Designing a minibinder for a Bosea DUF4142 protein

The target is a DUF4142 domain-containing protein from Bosea.

Target sequence: MNQIFHPTRRALLHGLAVAVLTASAAHAQAPIPAKDFVQQTAVAQMFGIESATLALHKSHSPAIKDFAHALASEQGAVTSGLRRIVATRSDIALPDRPDGRHLDLLRDLTDKQGTAFDKAYVEAQRATHRNAARLMERYASEGDDAELKSFAAQSLPVFRELERKSQELAVTP

Starting binder sequence: MTELEKRVRKLFPNASDDEAKFIFKFAEKLKKELGDEKLEDYMKKYFGLPMKVMEERFKKEEK

Here is the predicted structure of the unmutated complex.
Amino acid sequence: MNQIFHPTRRALLHGLAVAVLTASAAHAQAPIPAKDFVQQTAVAQMFGIESATLALHKSHSPAIKDFAHALASEQGAVTSGLRRIVATRSDIALPDRPDGRHLDLLRDLTDKQGTAFDKAYVEAQRATHRNAARLMERYASEGDDAELKSFAAQSLPVFRELERKSQELAVTP
Amino acid sequence: MTELEKRVRKLFPNASDDEAKFIFKFAEKLKKELGDEKLEDYMKKYFGLPMKVMEERFKKEEK
Repeated sequence: MNQIFHPTRRALLHGLAVAVLTASAAHAQAPIPAKDFVQQTAVAQMFGIESATLALHKSHSPAIKDFAHALASEQGAVTSGLRRIVATRSDIALPDRPDGRHLDLLRDLTDKQGTAFDKAYVEAQRATHRNAARLMERYASEGDDAELKSFAAQSLPVFRELERKSQELAVTP
Repeated sequence: MTELEKRVRKLFPNASDDEAKFIFKFAEKLKKELGDEKLEDYMKKYFGLPMKVMEERFKKEEK
């Protein structure tokens, strides 16, 4: 659940004793590296854009289609801003595609129809934008790169608005 | 129809009217912020994946 899979983590190399110790370290919380912030932000944006495009294709809900169009209006500038910052940096690259987890989520959405699609889409949008808003807030406060902290602070309202809109969505039978 | 709308339709001829409108609004922001030079490459990056081609890639992907 909160355990991201590194290739060796299921081997239980040090899980029991280390888990107790890492709880203490989690309170101090290491800063998110700039590379990880960019990666996580970019894949969240890709998922939001790609799942919204699926929703326009598959959903018959006017509310969901309106949300997808709101996403285009809100995310274009944020996406462009991130690309502009990274373009001047030799130490950071944008991913060319979503990560495996987000590809699995897109596949799951693709396999659903009708009300089941609408429900899964809304749940995915709520989770994605909640997590992205938290990422922006955390990086703005605790990040290790001044330019990306400023970007995170400026982008936070965009992600909070999309989170708010996603929470207001109702799945209409 | 604007020049950008024509470019969206040319790049994504199978897009529905709603899909084309979504792509156009997003591309408008990209063009304003990043200029025109790589605009079509960006559109393909963000919108090529939802097309049917990626369905087979999703089936092949590991978890």

Structures and outcomes here are computed, not measured, so every binding effect is a prediction.

Q: Round 1 makes the replacements L30N/P50K in the starting binder, our reference. Is that a predicted gain, loss, or wash?

A: A loss. Binder Leu30, in helix 2, rests against target Ser80, and binder Pro50, in a loop, against target Glu50. The variant has no reliable placement on the target. Lysine might seem a natural partner for that glutamate, but it arrives alongside the loss of a hydrophobic leucine, and we cannot separate their effects.

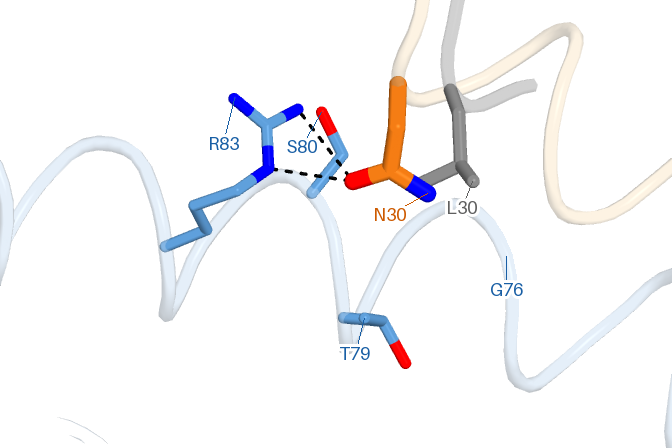
L30N is shown with the old side chain in gray, the new one in orange, and target Gly76, Thr79, Ser80 and Arg83 in blue. The close-ups each come from a single predicted structure, whose polar contacts are dashed; the text goes by what most predictions agree on, which may be fewer bonds.

Q: Give a verdict on round 2, L49I/R57L: tighter, looser, or the same predicted binding?

A: Looser. Binder Leu49 touches target Pro98, while binder Arg57, in helix 4, has no lasting partner. The variant's bound position is uncertain. Isoleucine branches nearer the backbone and may fit the loop less well, though either replacement could be responsible.

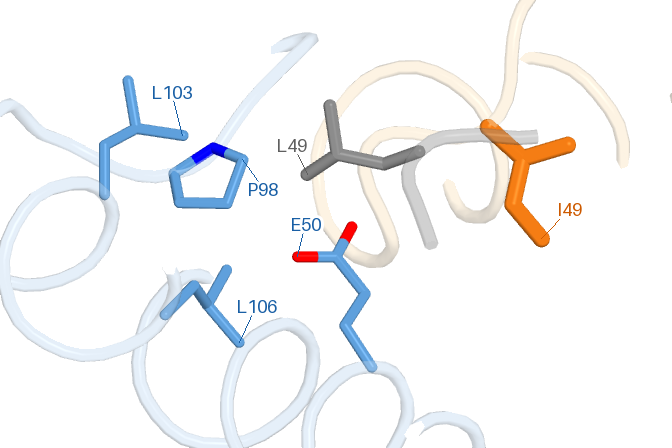
L49I is overlaid on the earlier pose beside target Glu50, Pro98, Leu103 and Leu106.

Q: Round 3 brings D18N/E55F. Any predicted binding penalty?

A: Yes, a penalty. Binder Asp18 lies against target Leu56 and forms a salt bridge with target Lys65; binder Glu55 makes no steady contact. No convincing complex emerges. Asparagine lacks the charge for that bridge, which may matter, as may the new aromatic ring on helix 4.

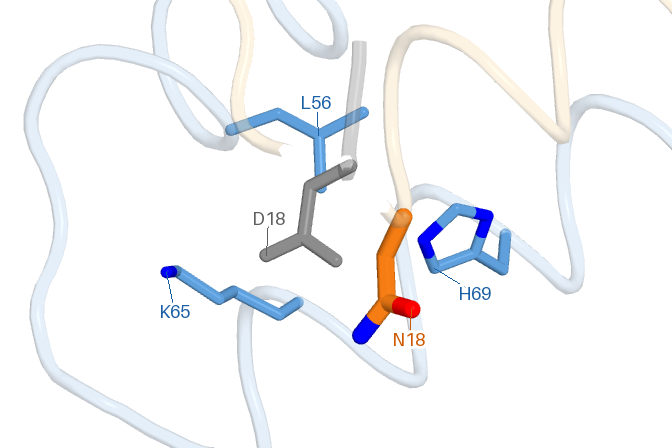
D18N is overlaid on the earlier pose near target Leu56, Lys65 and His69.

Q: In round 4, is E55L/K59Y predicted to lose or gain affinity relative to the reference?

A: It loses predicted affinity. Binder Glu55 and Lys59 sit in helix 4 without consistently touching the target, and the variant cannot be placed with confidence. The contacts do not explain this result.

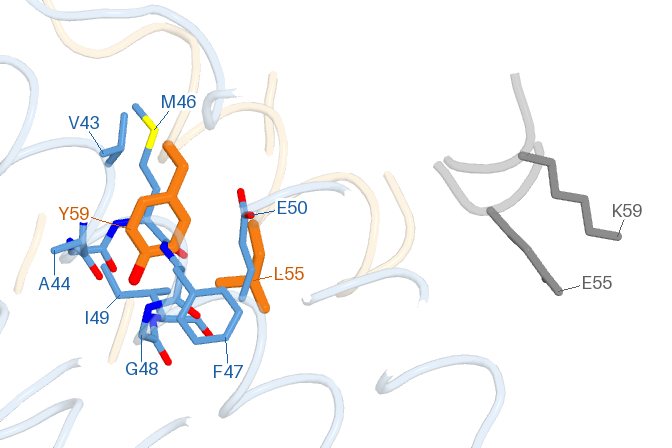
E55L/K59Y is overlaid on the earlier pose with the target stretch from Val43 to Glu50.

Q: What is the expected affinity change in round 5, E61I/K63A?

A: A decrease. Binder Glu61 and Lys63 belong to the tail and have no regular target partners, and the variant's placement is unresolved. Again the contacts offer no reason, a reminder that residues outside the interface are not necessarily free to change.

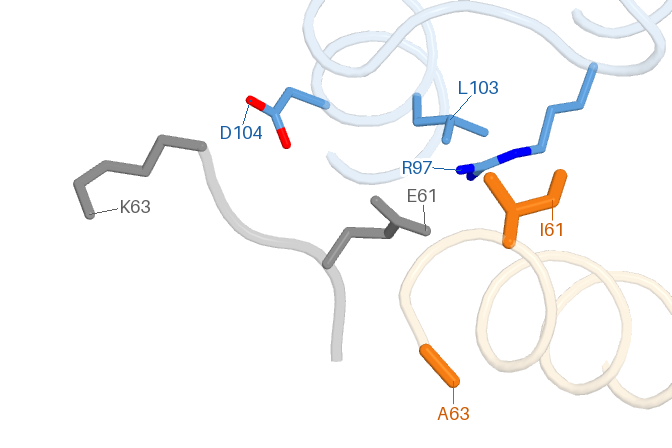
E61I/K63A is overlaid on the earlier pose with target Arg97, Leu103 and Asp104.

Q: Categorise the prediction for round 6, D18S/K25Q: affinity-enhancing, affinity-reducing, or affinity-neutral.

A: Affinity-reducing. Both sites are on helix 2, where binder Asp18 pairs with target Lys65 and binder Lys25 leans on target Ala72. There is no trustworthy new arrangement to inspect. A short, neutral serine cannot keep the salt bridge, but the glutamine may share the blame.

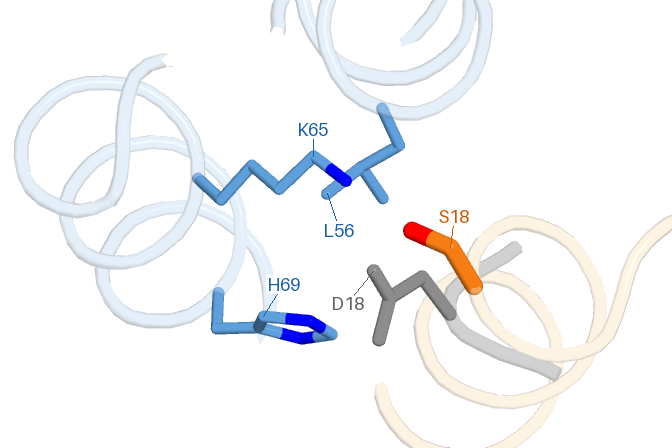
D18S is overlaid on the earlier pose beside target Leu56, Lys65 and His69.

Q: A quick check on round 7, E19N/L34Y: predicted gain, loss, or wash?

A: A loss. Binder Glu19 hydrogen-bonds to target His57, and binder Leu34 nestles among target Ser80, Arg83 and Arg84. The variant finds no clear binding position. Perhaps asparagine is too short at one end of helix 2, or tyrosine too bulky at the other.

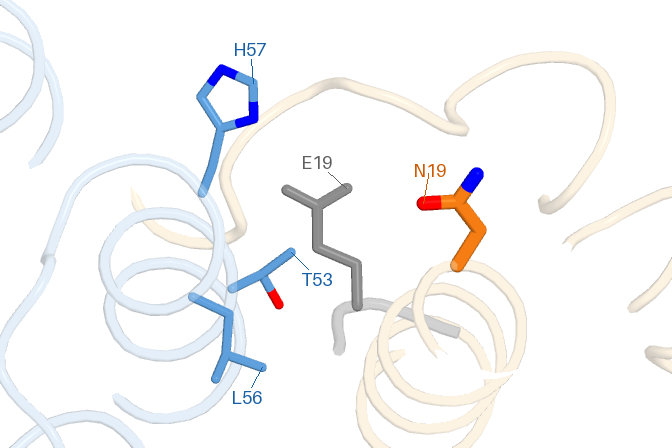
E19N is overlaid on the earlier pose near target Thr53, Leu56 and His57.

Q: Your verdict on round 8, F26V/E55A: is modelled binding tighter, looser, or the same?

A: Looser. Binder Phe26, midway along helix 2, covers target Ile49, Gln75, Gly76 and Thr79, whereas binder Glu55 has no stable partner. The variant's fit is left undetermined. Glycine leaves room on a helix surface that a ring can fill and valine probably cannot, although this pair does not isolate that effect.

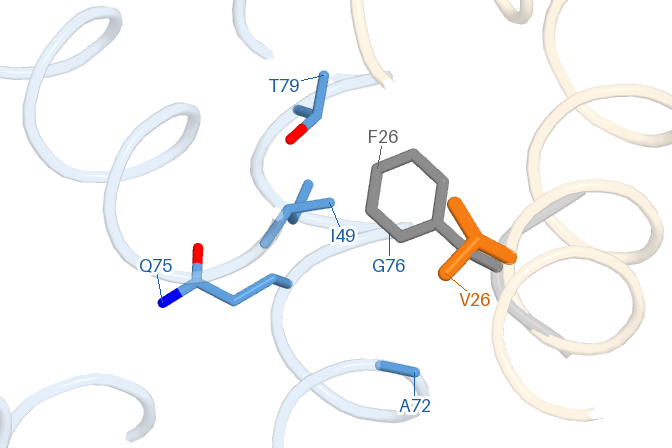
F26V is shown with target Ile49, Ala72, Gln75, Gly76 and Thr79.

Q: Round 9 brings P50Q. Any penalty in computed binding?

A: None; it's a bonus, and this variant becomes the reference. Where binder Pro50 only touches target Glu50, glutamine hydrogen-bonds with it, involving both backbone and side chain, and also reaches target Thr53 and Leu54. The backbone of binder Leu49 now bonds to target Glu50 too, and binder Arg57 to target His57, while binder Asp18, Leu30 and Leu34 give up some packing. Proline is rigid and has no backbone NH, so glutamine plausibly lets the loop offer donors to the glutamate. Lysine also supplies an NH in round 1, so either the side chain matters or L30N masks the benefit there.

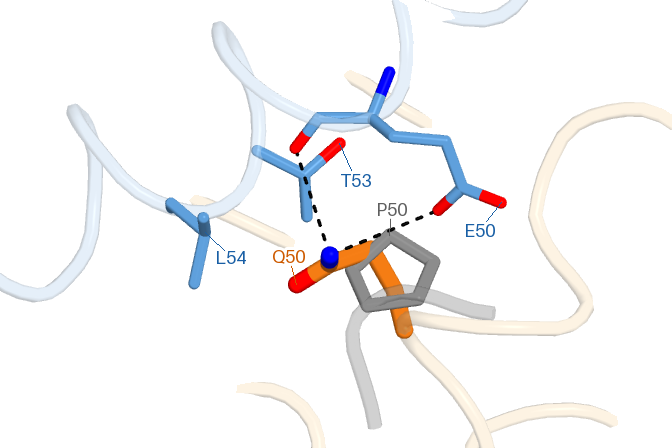
P50Q is shown with target Glu50, Thr53 and Leu54.

Q: Can you tell me whether round 10, R57E/E62K, loses or gains predicted affinity against the new reference?

A: It loses a great deal. Binder Arg57 lies against target His57 and hydrogen-bonds to it, while binder Glu62 has no persistent contact. With both charges reversed, no dependable complex is found. Disturbing the histidine contact may contribute, but we cannot assign the loss to either replacement.

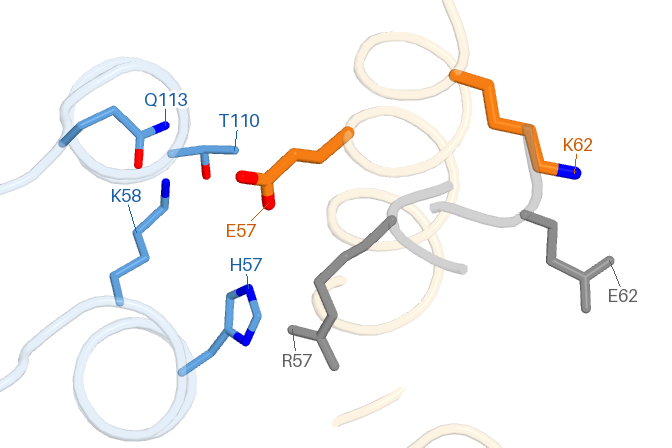
R57E/E62K is overlaid on the earlier pose with target His57, Lys58, Thr110 and Gln113.

Q: What affinity change is expected in round 11, V8I/D18E?

A: A decrease. Binder Glu18 keeps the aspartate's salt bridge to target Lys65 and adds packing against that lysine and target Leu56. Binder position 8, in helix 1, stays out of the interface before and after. These contacts do not account for the decline; the larger isoleucine might disturb the binder's own fold.

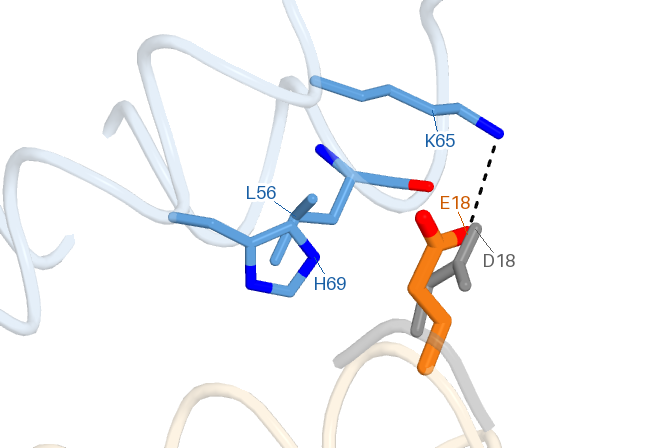
D18E is shown with target Leu56, Lys65 and His69.

Q: Categorise round 12, D18E/E19L: is it predicted to enhance affinity, reduce it, or leave it alone?

A: To reduce it, sharply. In the reference, binder Asp18 pairs with target Lys65, and binder Glu19 lies against target Thr53 and His57. The variant has no well-defined position. Leucine may suit those polar neighbours poorly, though its effect is mixed with that of the longer acid next door.

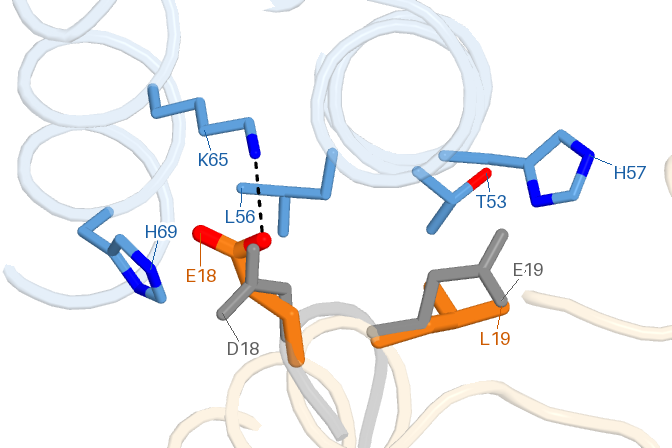
D18E/E19L is shown with target Thr53, Leu56, His57, Lys65 and His69.

Q: A quick check on round 13, D18E/K45Q: computed gain, loss, or wash?

A: A large gain, and both replacements join P50Q in the reference. Binder Glu18 retains the bridge to target Lys65, presses against it and target Leu56, and adds a hydrogen bond to target His69. In helix 3, binder Lys45 had a salt bridge with target Asp96; Gln45 instead hydrogen-bonds to target Arg83. Glutamate's extra reach may help, as may removing a positive charge near that arginine. Since D18E also appears in two losing pairs, its company evidently matters, but neither replacement is tested alone.

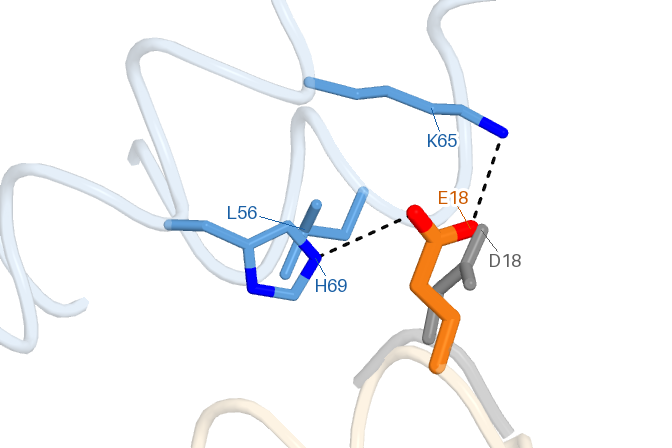
D18E is shown beside target Leu56, Lys65 and His69.

Q: Give a verdict on round 14, G48Y: tighter, looser, or unchanged in the prediction?

A: Looser. Binder Gly48 bonds through its backbone to target Glu50. Tyrosine keeps that bond and adds packing with target Arg97, Pro98 and Leu103. Although further contacts appear elsewhere, binder Gln50 loses packing and a hydrogen bond with target Glu50, and binder Phe26 leaves target Gly76. The loop may need glycine's flexibility more than it needs extra contact.

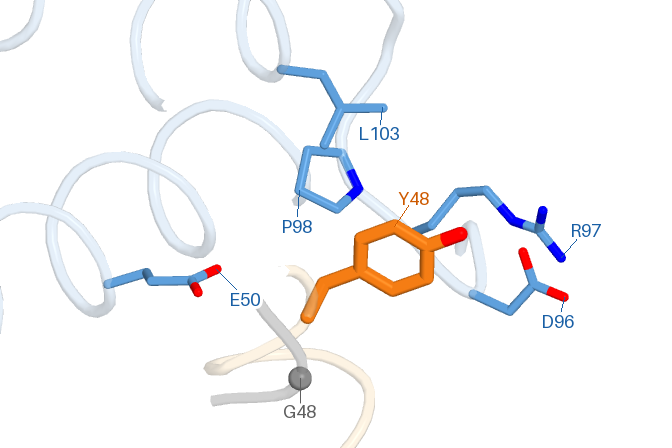
G48Y is shown with target Glu50, Asp96, Arg97, Pro98 and Leu103.

Q: Round 15 brings K29I/R57E. Any predicted binding penalty?

A: None; it's a bonus, and both replacements enter the reference. On helix 2, binder Lys29 touches target Gly76, and Ile29 extends that contact to target Ser73, plausibly a snug cover for small residues. Binder position 57 trades its bond to target His57 for a backbone hydrogen bond to target Arg107, suggesting that helix 4 shifts. Binder Glu19 takes up the histidine and binder Phe22 reaches target Leu71, while binder Gln50 loses contacts with target Glu50 and Leu54. Neither replacement earns sole credit, and round 10 shows R57E faring very differently in another setting.

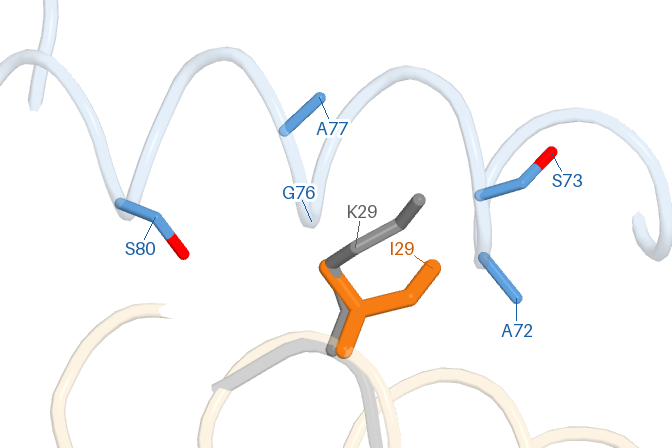
K29I is shown with target Ala72, Ser73, Gly76, Ala77 and Ser80.

Q: In round 16, does F26S/L34Q lose or gain modelled affinity relative to the reference?

A: It loses heavily. Binder Phe26 sits on target Ile49, Ala72 and Gly76, and binder Leu34 on target Ser80 and Arg83. With both made polar, the variant cannot be reliably positioned. The likely cost is the hydrophobic packing along helix 2, in shares we cannot tell.

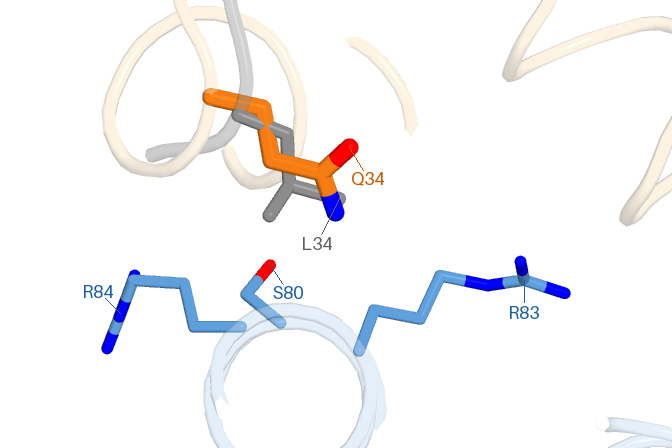
L34Q is overlaid on the earlier pose beside target Ser80, Arg83 and Arg84.

Q: What is the expected affinity change in round 17, E19L?

A: A decrease. Binder Glu19 touches target Leu56 and His57 and hydrogen-bonds to the histidine, whereas leucine touches only target Thr53. Binder Met54 moves from target Arg97 to His57, and the bonds from binder Gln45 to target Asp96 and from binder Val53 to target Arg97 disappear. This lone replacement suggests that the site prefers a long polar side chain, which fits rounds 7 and 12.

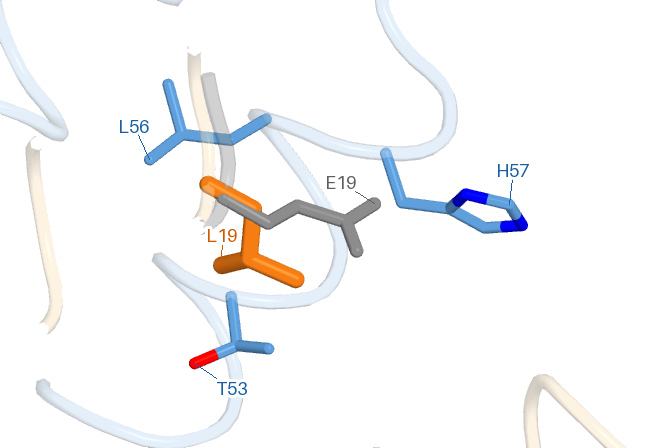
E19L is shown with target Thr53, Leu56 and His57.

Q: Categorise the prediction for round 18, L49P: affinity-enhancing, affinity-reducing, or affinity-neutral.

A: Strongly affinity-reducing. Binder Leu49 makes a backbone hydrogen bond to target Glu50 and lies against it and target Leu106; proline keeps none of this. Helix 2 gains some packing, but binder Glu18 loses target Leu56 and His69, and binder Phe26 loses target Ala72. Proline's missing NH and constrained backbone probably spoil the loop's hold on the glutamate.

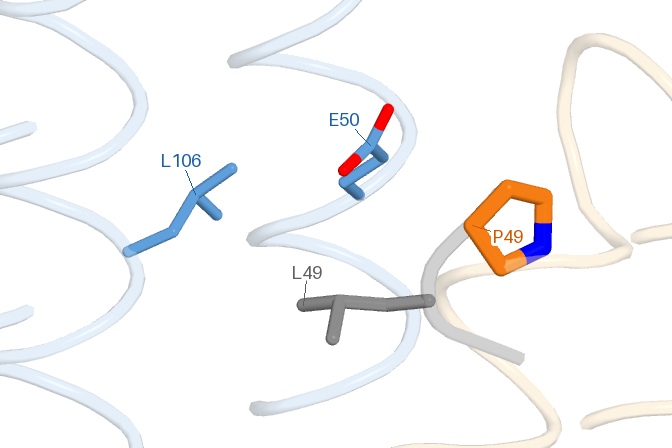
L49P is shown with target Glu50 and Leu106.

The best design overall is the reference from round 15, carrying D18E/K29I/K45Q/P50Q/R57E. It is predicted to bind far better than the start, and its interface is modelled with confidence.

Final binder sequence: MTELEKRVRKLFPNASDEEAKFIFKFAEILKKELGDEKLEDYMKQYFGLQMKVMEEEFKKEEK

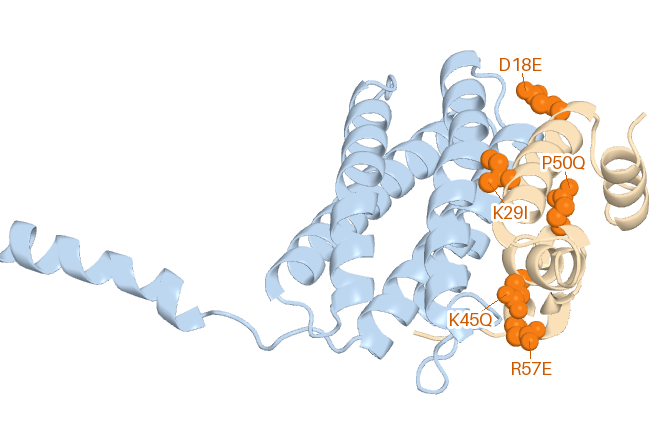
The final complex is shown with the target in pale blue, the binder in pale orange, and side chains that differ from the start as orange spheres.

So what does this target want from a binder? The predictions favor a hydrophobic face on helix 2, with binder Phe22, Phe26, Ile29, Leu30 and Leu34 covering a target surface that includes Ile49, Leu56, Ala72, Gly76 and Ser80. They favor long acidic side chains at its ends: binder Glu18 for target Lys65 and His69, binder Glu19 for target His57, and binder Glu33 for target Arg84. On helix 3, the binder's neutral Gln45 and aromatic Tyr46 hydrogen-bond to target Arg83. The case for binder Phe22, Glu33 and Tyr46 rests on modelled contacts alone, since they are never replaced.

The clearest evidence, from single replacements, concerns the loop that offers its backbone to target Glu50. There the predictions favor binder Gly48, Leu49 and Gln50, although the glutamine keeps no steady target contact in the final model. They disfavor proline at binder position 49 or 50, tyrosine at 48 and leucine at 19. Less directly, the paired replacements argue against shrinking binder Phe26, making the helix 2 face polar, removing the charge at position 18, or trading charges on helix 4 and the tail for hydrophobic side chains.